Interface changes in a minibinder against a transglutaminase superfamily protein

The target was a transglutaminase superfamily protein from Actinomycetes.

Target sequence: MNLFRVAVLVLRCRTRSTEELFGQAAATPVARRTPAQPAATSVRRARAVQRLLCGFHNPLRENAVVALALRATGHPADLVVGCEPVPISGGRRLFSWLEVAGRTEGTTLPAPAFYPELWRFPAS

Starting 73-residue minibinder: MKNKKRMKELIKIYEKEYSDPKIKKKQLNIAIEKLKKQPLSVEEKMDILADNGFFHSKKIYQKAYKKLKKEFE

Here is the predicted structure of the unmutated complex.
Amino acid sequence: MNLFRVAVLVLRCRTRSTEELFGQAAATPVARRTPAQPAATSVRRARAVQRLLCGFHNPLRENAVVALALRATGHPADLVVGCEPVPISGGRRLFSWLEVAGRTEGTTLPAPAFYPELWRFPAS
Amino acid sequence: MKNKKRMKELIKIYEKEYSDPKIKKKQLNIAIEKLKKQPLSVEEKMDILADNGFFHSKKIYQKAYKKLKKEFE
């Protein structure tokens, strides 16, 4: 059930640019649903569905779609984009992750410590 | 409006850099070196790299696995 809703969303997003997805993240509220599972599980499932249906995309785009999928299933997911002030990663200056109820999701790298926030698209 | 135009420009630069094999290889090597310091299994380290979008071919996956496996032997 949750996977069907996510699959429909992923397919609808596949024709949109990263900028358009960020616009959706700025405008899309959390659905009035009780999440059936922890945010971390929902992130993994939404990412897997996206990769299965559409293949691999860059993290900015992937995490934008994952944020929308989490909101559609009742998670108050903020989409966060950080900018590395010193290129520790060797050139990848932008990175994105999710924050749900104050917890960093979508990465195990200590993203907030390395990527000062540049843009935030809050769930509400 | 100016902030939206600036964001579009930064996204374009990011997407161009992400598609460059030299930049992606450099970033992957840095991420591997950071992961070597973590008390995680090789499998968990590989999952983290996959989640961060580093694997677009089997060859790249196998090279990263060999580097991380070498540290545990």

All structures and effects on binding were predicted by computation, and none was measured experimentally.

The first mutant carried K26L+Q27M+G53F. In the starting design, which served as the parent, Q27 in helix 2 rested against target S89, while neighboring K26 and loop residue G53 made no stable contact. Compared with the parent, the mutant showed a predicted loss of affinity. Its position on the target could not be modelled reliably, so the loss could not be traced to any one change.

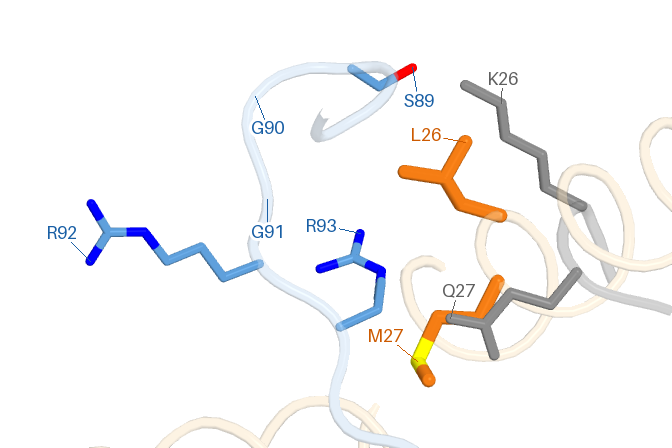
Binder changes Q27M and K26L near target residues S89 to R93, with old side chains in gray, new ones in orange and target residues in blue. In every panel, a dashed line is a polar contact in that particular model; the text follows the consensus of the predictions, so the two can differ.

Y14M+A50L replaced a helix 1 tyrosine that lay against target N58, L60 and L94, along with a helix 3 alanine that had no regular partner. Following these changes, the complex showed impaired binding in the prediction. No dependable binding orientation emerged. Methionine may have filled the leucine-lined site less well than an aromatic ring, although A50L could also have contributed.

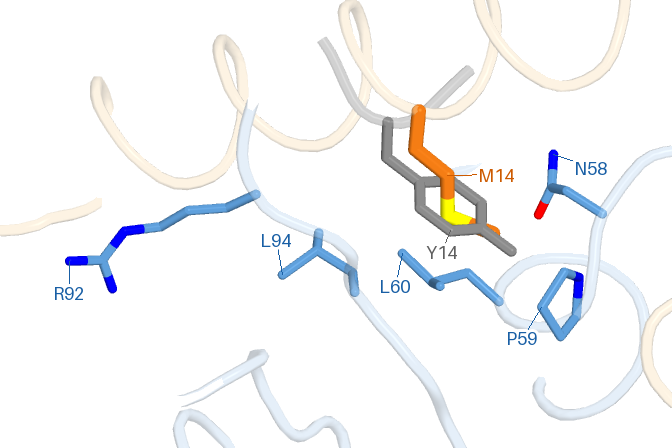
Binder change Y14M with target N58, P59, L60 and L94.

Q27E+D51Q+N52W altered binder Q27, which contacted target S89, and two helix 3 residues: D51, which had no stable contact, and N52, which lay against target F95. The predicted affinity roughly equalled that of the parent. Binder E27, Q51 and W52 formed hydrogen bonds to target S89, T107 and Y115, respectively, and the latter two binder residues also contacted target F95. The added contacts brought no net benefit, and the starting design was retained.

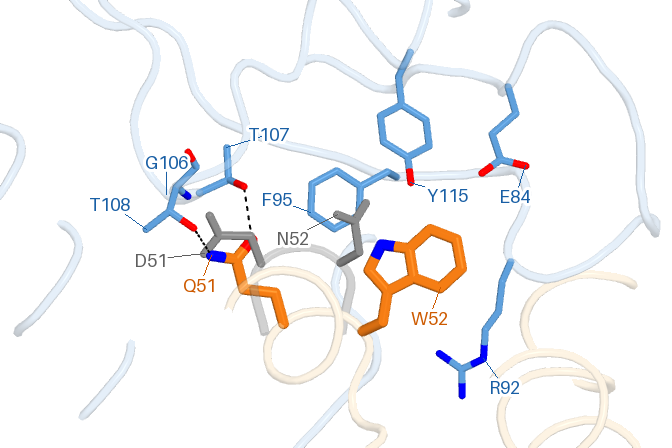
Binder changes D51Q and N52W with target F95, T107 and Y115, the parent superimposed on the mutant's pose.

F54Y added a hydroxyl to a binder loop residue that did not consistently reach the target. The change was predicted to preserve the parent's affinity. Y54 leaned against target R92, while binder I30 lost its contact with target I88, so the two effects may have cancelled. The change was not kept.

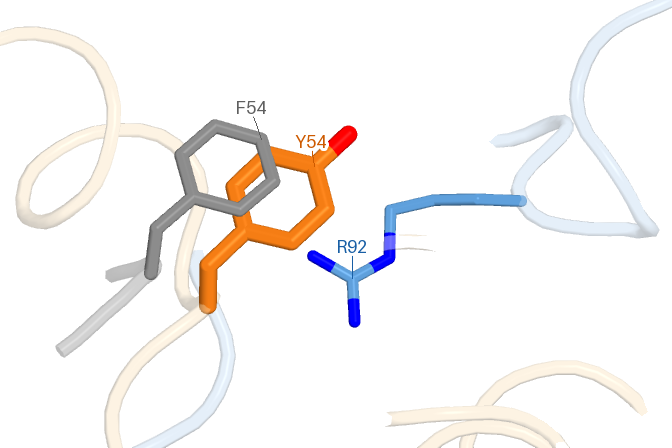
Binder change F54Y with target R92.

K34F replaced a helix 2 lysine that only grazed target I88. The modelled complex was likely no different in strength from the parent's. The phenylalanine found no lasting partner, and binder Y18 lost contact with target H57. A hydrophobic ring probably offered little without a surface to bury against, and the parent stayed the same.

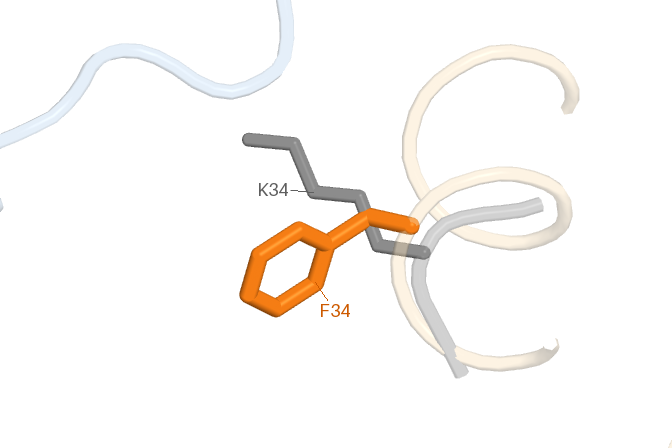
Binder change K34F, the parent superimposed on the mutant's pose, with no target residue near enough to draw.

K4Y+E15S+I30L involved two helix 1 residues, the uncontacted K4 and E15, which hydrogen-bonded to target T18, as well as I30 in helix 2, which touched target I88. Relative to the parent, the mutant showed a computed loss of affinity. It could not be placed on the target with confidence. Serine may have been too short to preserve the bond to T18, but the three changes were not separated.

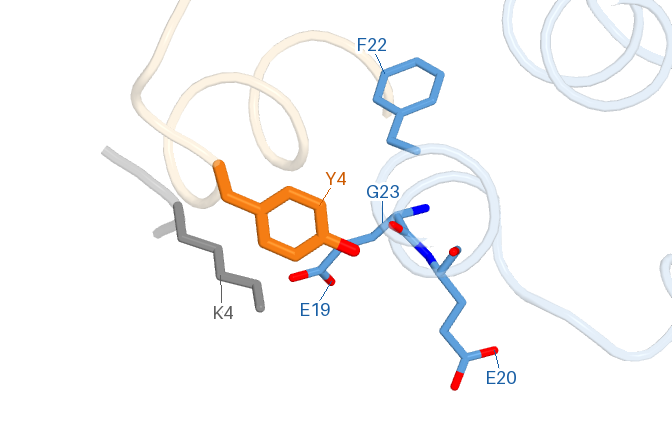
Binder change K4Y with target E19, E20, F22 and G23, the mutant superimposed on the parent's pose.

E44S+D51E changed two acidic residues of helix 3, neither in steady contact with the target. With this pair, the complex showed improved predicted binding, and the mutant became the parent. E51 lay against target F95 and T107 and hydrogen-bonded to T107, while S44 just brushed target T108. The longer reach of glutamate may have helped. However, Q51 had made similar contacts in a mutant with no net gain, so removing the charge at position 44 was also a possible cause.

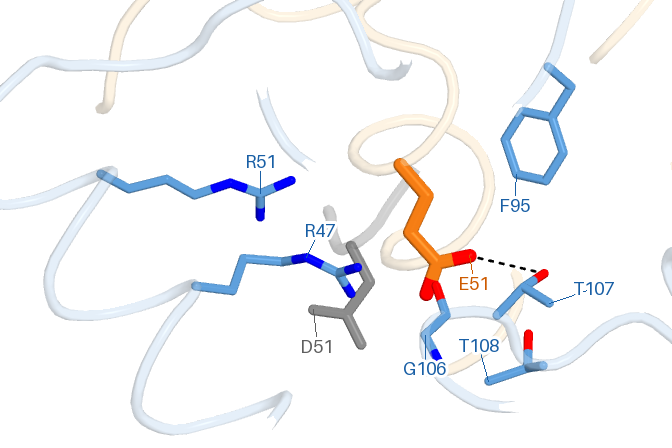
Binder change D51E with target R47, R51, F95, T107 and T108.

E15K reversed the charge of the helix 1 residue that hydrogen-bonded to target T18. The expected affinity trailed that of the new parent by a wide margin, and no reliable complex was obtained. Because the change was made alone, it identified binder position 15 as sensitive. A lysine side chain cannot accept a hydrogen bond as a carboxylate does, which suggested that an anchor for helix 1 had been lost, consistent with the earlier mutant containing E15S.

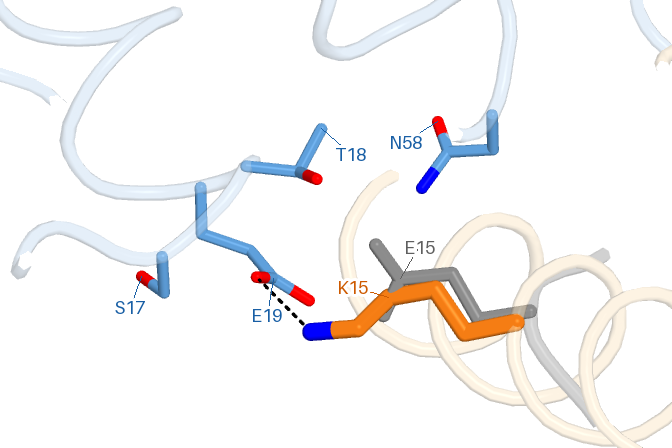
Binder change E15K with target S17, T18, E19 and N58.

N52H replaced the helix 3 asparagine that, in this parent, contacted target F95 and made a backbone hydrogen bond to target R93. The change was predicted to enhance affinity greatly and was carried forward. H52 stayed against F95 and hydrogen-bonded to target Y115, although binder M7 lost contact with target F22 and binder E51 lost its bond to target T107. The compact, polar imidazole ring probably suited both aromatic partners. Tryptophan had also reached Y115, but its bulk or its accompanying changes may have offset the benefit.

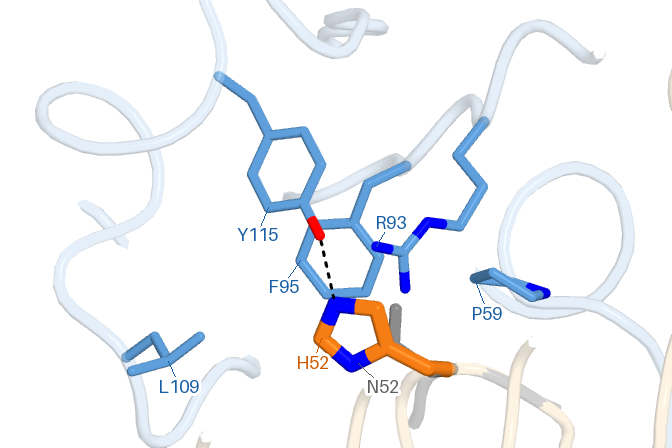
Binder change N52H with target R93, F95, L109 and Y115.

Y14E+A31Y+I48L changed one residue in each of three helices. Binder Y14 had contacted target N58, L60 and L94, A31 had grazed target R93, and I48 had rested on target T108 and L109. The modelled complex was likely far looser than the parent's. E14 formed a salt bridge with target R93 and bonded to the target L94 backbone but no longer touched N58. Y31 hydrogen-bonded to target E84, and L48 retained only target L109. The cost of placing a charge against two leucines plausibly outweighed the new polar contacts, though Y14E was not tested alone.

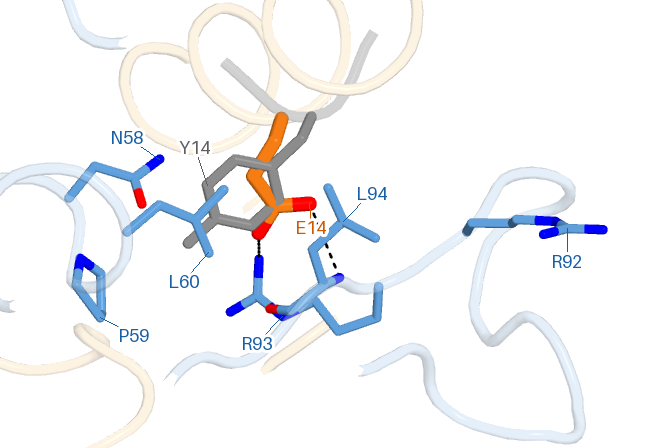
Binder change Y14E with target N58, L60, R93 and L94.

M7Q+E51P replaced M7 in helix 1, which lay against target W119, and binder E51, which contacted target F95, T107 and T108 and hydrogen-bonded to both the side chain and backbone of T108. In comparison to the parent, the mutant showed a large predicted loss of affinity. Q7 still reached W119, but P51 kept only F95, and the binder shifted on the target. Proline lacks a hydrogen-bonding side chain and tends to distort helices, making it the likelier cause, although M7Q could not be excluded.

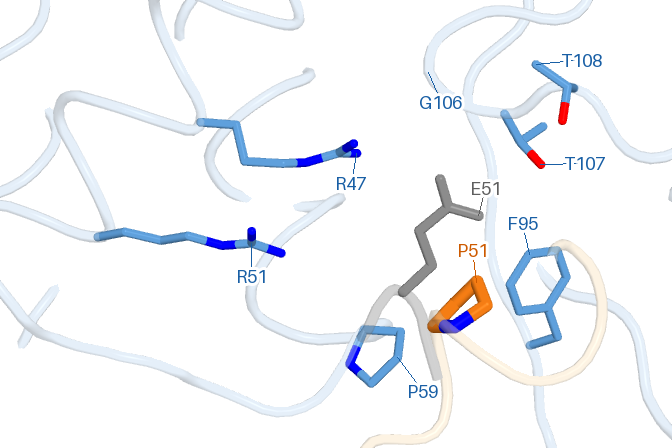
Binder change E51P with target F95, G106, T107 and T108.

I30R+E51D changed binder I30, which had no stable contact in this parent, and shortened the glutamate bonded to target T108 back to aspartate. After these changes, computed binding was essentially unchanged, and neither was kept. The binder shifted, with D51 hydrogen-bonding to target T107 and T108 and R30 to the backbone of target G90. Either acid apparently could serve the threonine loop in this setting, which cautioned against crediting the earlier gain to side-chain length alone.

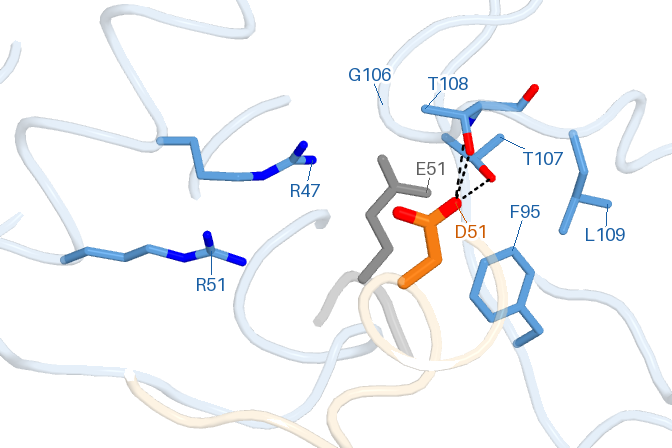
Binder change E51D with target F95, T107, T108 and L109.

E17D+Q27F+F55I altered three binder residues with only glancing contacts: E17 in helix 1 with target G91 and R92, Q27 with target R93, and loop residue F55 with target F56. The predicted affinity fell far below that of the parent. D17 lost its contacts, F27 settled against R93, and I55 remained marginal, while binder I11 parted from target W119. These modest differences did not explain the size of the loss.

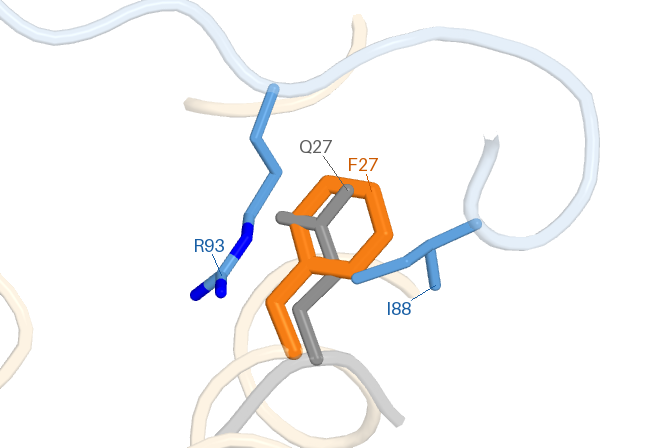
Binder change Q27F with target I88 and R93.

S57Y enlarged a binder loop residue that lightly touched target F56. The change was predicted to leave affinity at about the parent's level and was not adopted. Y57 made no persistent contact, and nearby interactions were merely rearranged, suggesting that this position contributed little to the interface.

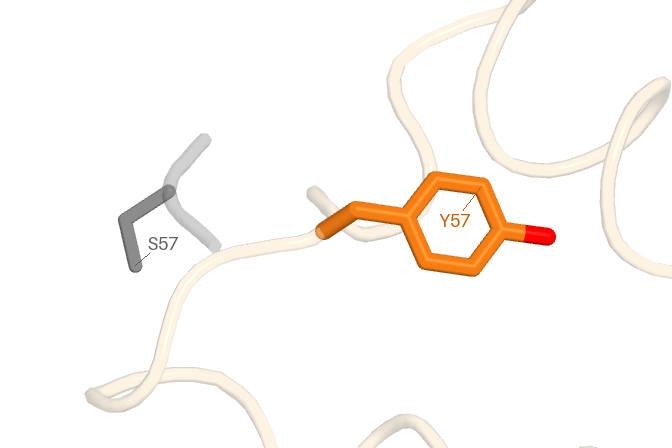
Binder change S57Y, the parent superimposed on the mutant's pose, with no target residue within drawing range.

Y14R+E17P+S44R replaced the binder tyrosine lying against target N58, L60 and L94, together with E17, which skimmed target G91 and R92, and S44, which skimmed target T108. The resulting complex was expected to be much looser than the parent's, and its geometry could not be established. A charge beside the target leucines and a proline in helix 1 were both plausible causes, and a contribution from S44R remained possible.

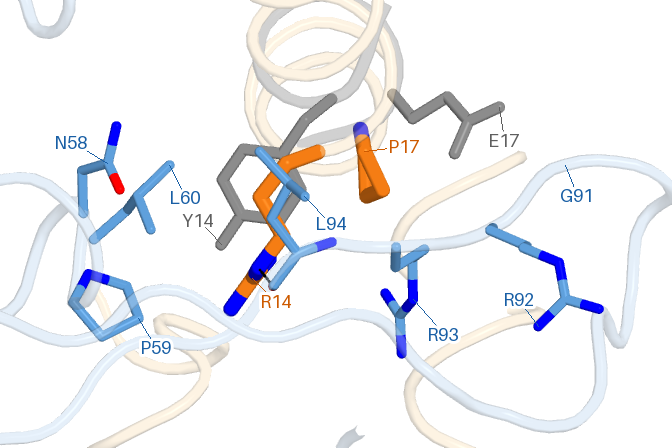
Binder changes Y14R and E17P with target N58, L60, G91, R92 and L94.

Y14F+K24Q+A50S removed the hydroxyl from the same tyrosine and changed K24 in helix 2, which had no regular partner, and A50, which grazed target R51. Compared with the parent, the mutant showed a predicted gain in affinity, and all three changes were carried forward. F14 retained target N58, L60 and L94 and added P59. S50 formed side-chain and backbone hydrogen bonds with target R51, binder F54 came to rest on target R93, and Q24 remained unengaged. A less polar ring in the leucine-lined site, a hydroxyl beside the arginine, or both may have produced the gain.

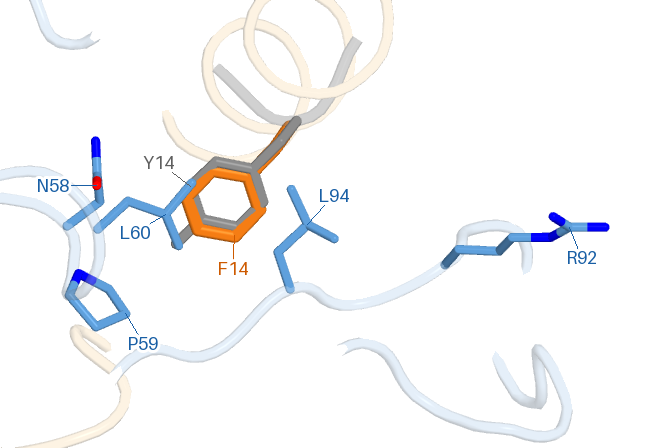
Binder change Y14F with target N58, P59, L60 and L94.

Q27N+I48V shortened binder Q27, which brushed target S89 and R93, and binder I48, which lay on target T108 and L109. Following these changes, the complex showed about the same predicted binding, and the parent was retained. N27 contacted target G90, and V48 kept both partners of the isoleucine, possibly because it preserved the beta-branched shape.

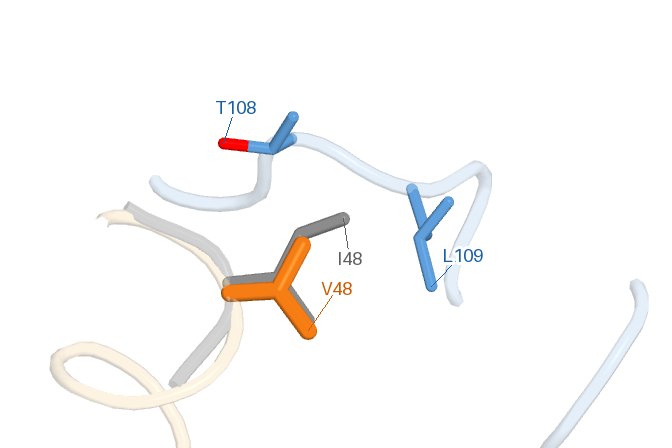
Binder change I48V with target T108 and L109.

The best design overall carried Y14F+K24Q+E44S+A50S+D51E+N52H. It was predicted to bind far better than the starting design, and its interface was modelled with confidence.

Final sequence: MKNKKRMKELIKIFEKEYSDPKIQKKQLNIAIEKLKKQPLSVESKMDILSEHGFFHSKKIYQKAYKKLKKEFE

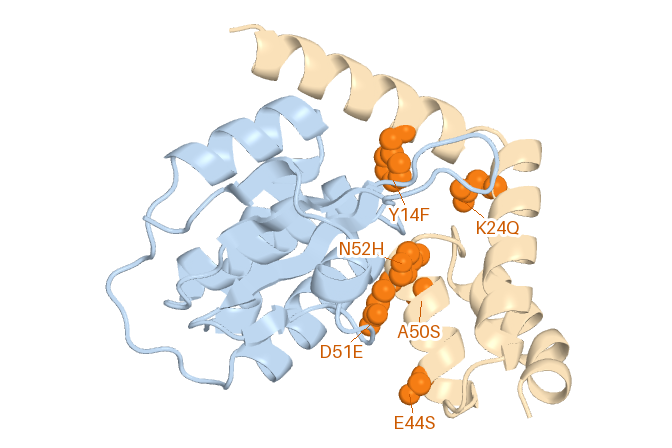
The whole final complex, with the target in pale blue, the binder in pale orange and side chains that differ from the start as orange spheres.

Taken together, the predictions favored a binder that engaged this target mainly through helices 1 and 3. On helix 1, they favored an aromatic residue at position 14, phenylalanine in the best design, against target N58, P59, L60 and L94, and a glutamate at position 15 to bond with target T18. Hydrophobic binder residues M7 and L10 covered target W119, I11 met target T18 and F22, and Y18 lay along target H57 and N58.

On helix 3, the clearest preference was for histidine at position 52, against target F95 and Y115, the only change that gave a predicted gain on its own. Evidence from combined changes also supported an acidic residue at position 51 for target T107 and T108, a small hydrogen-bonding residue at 50 for target R51, and isoleucine or valine at 48 for target T108 and L109.

The predictions disfavored lysine at binder position 15, as well as combinations that put a charged or nonaromatic residue at 14 or a proline in either contacting helix. Aromatic substitutions at peripheral binder positions 34, 54 and 57 brought no computed benefit, and additional hydrogen bonds or salt bridges did not by themselves signal tighter predicted binding.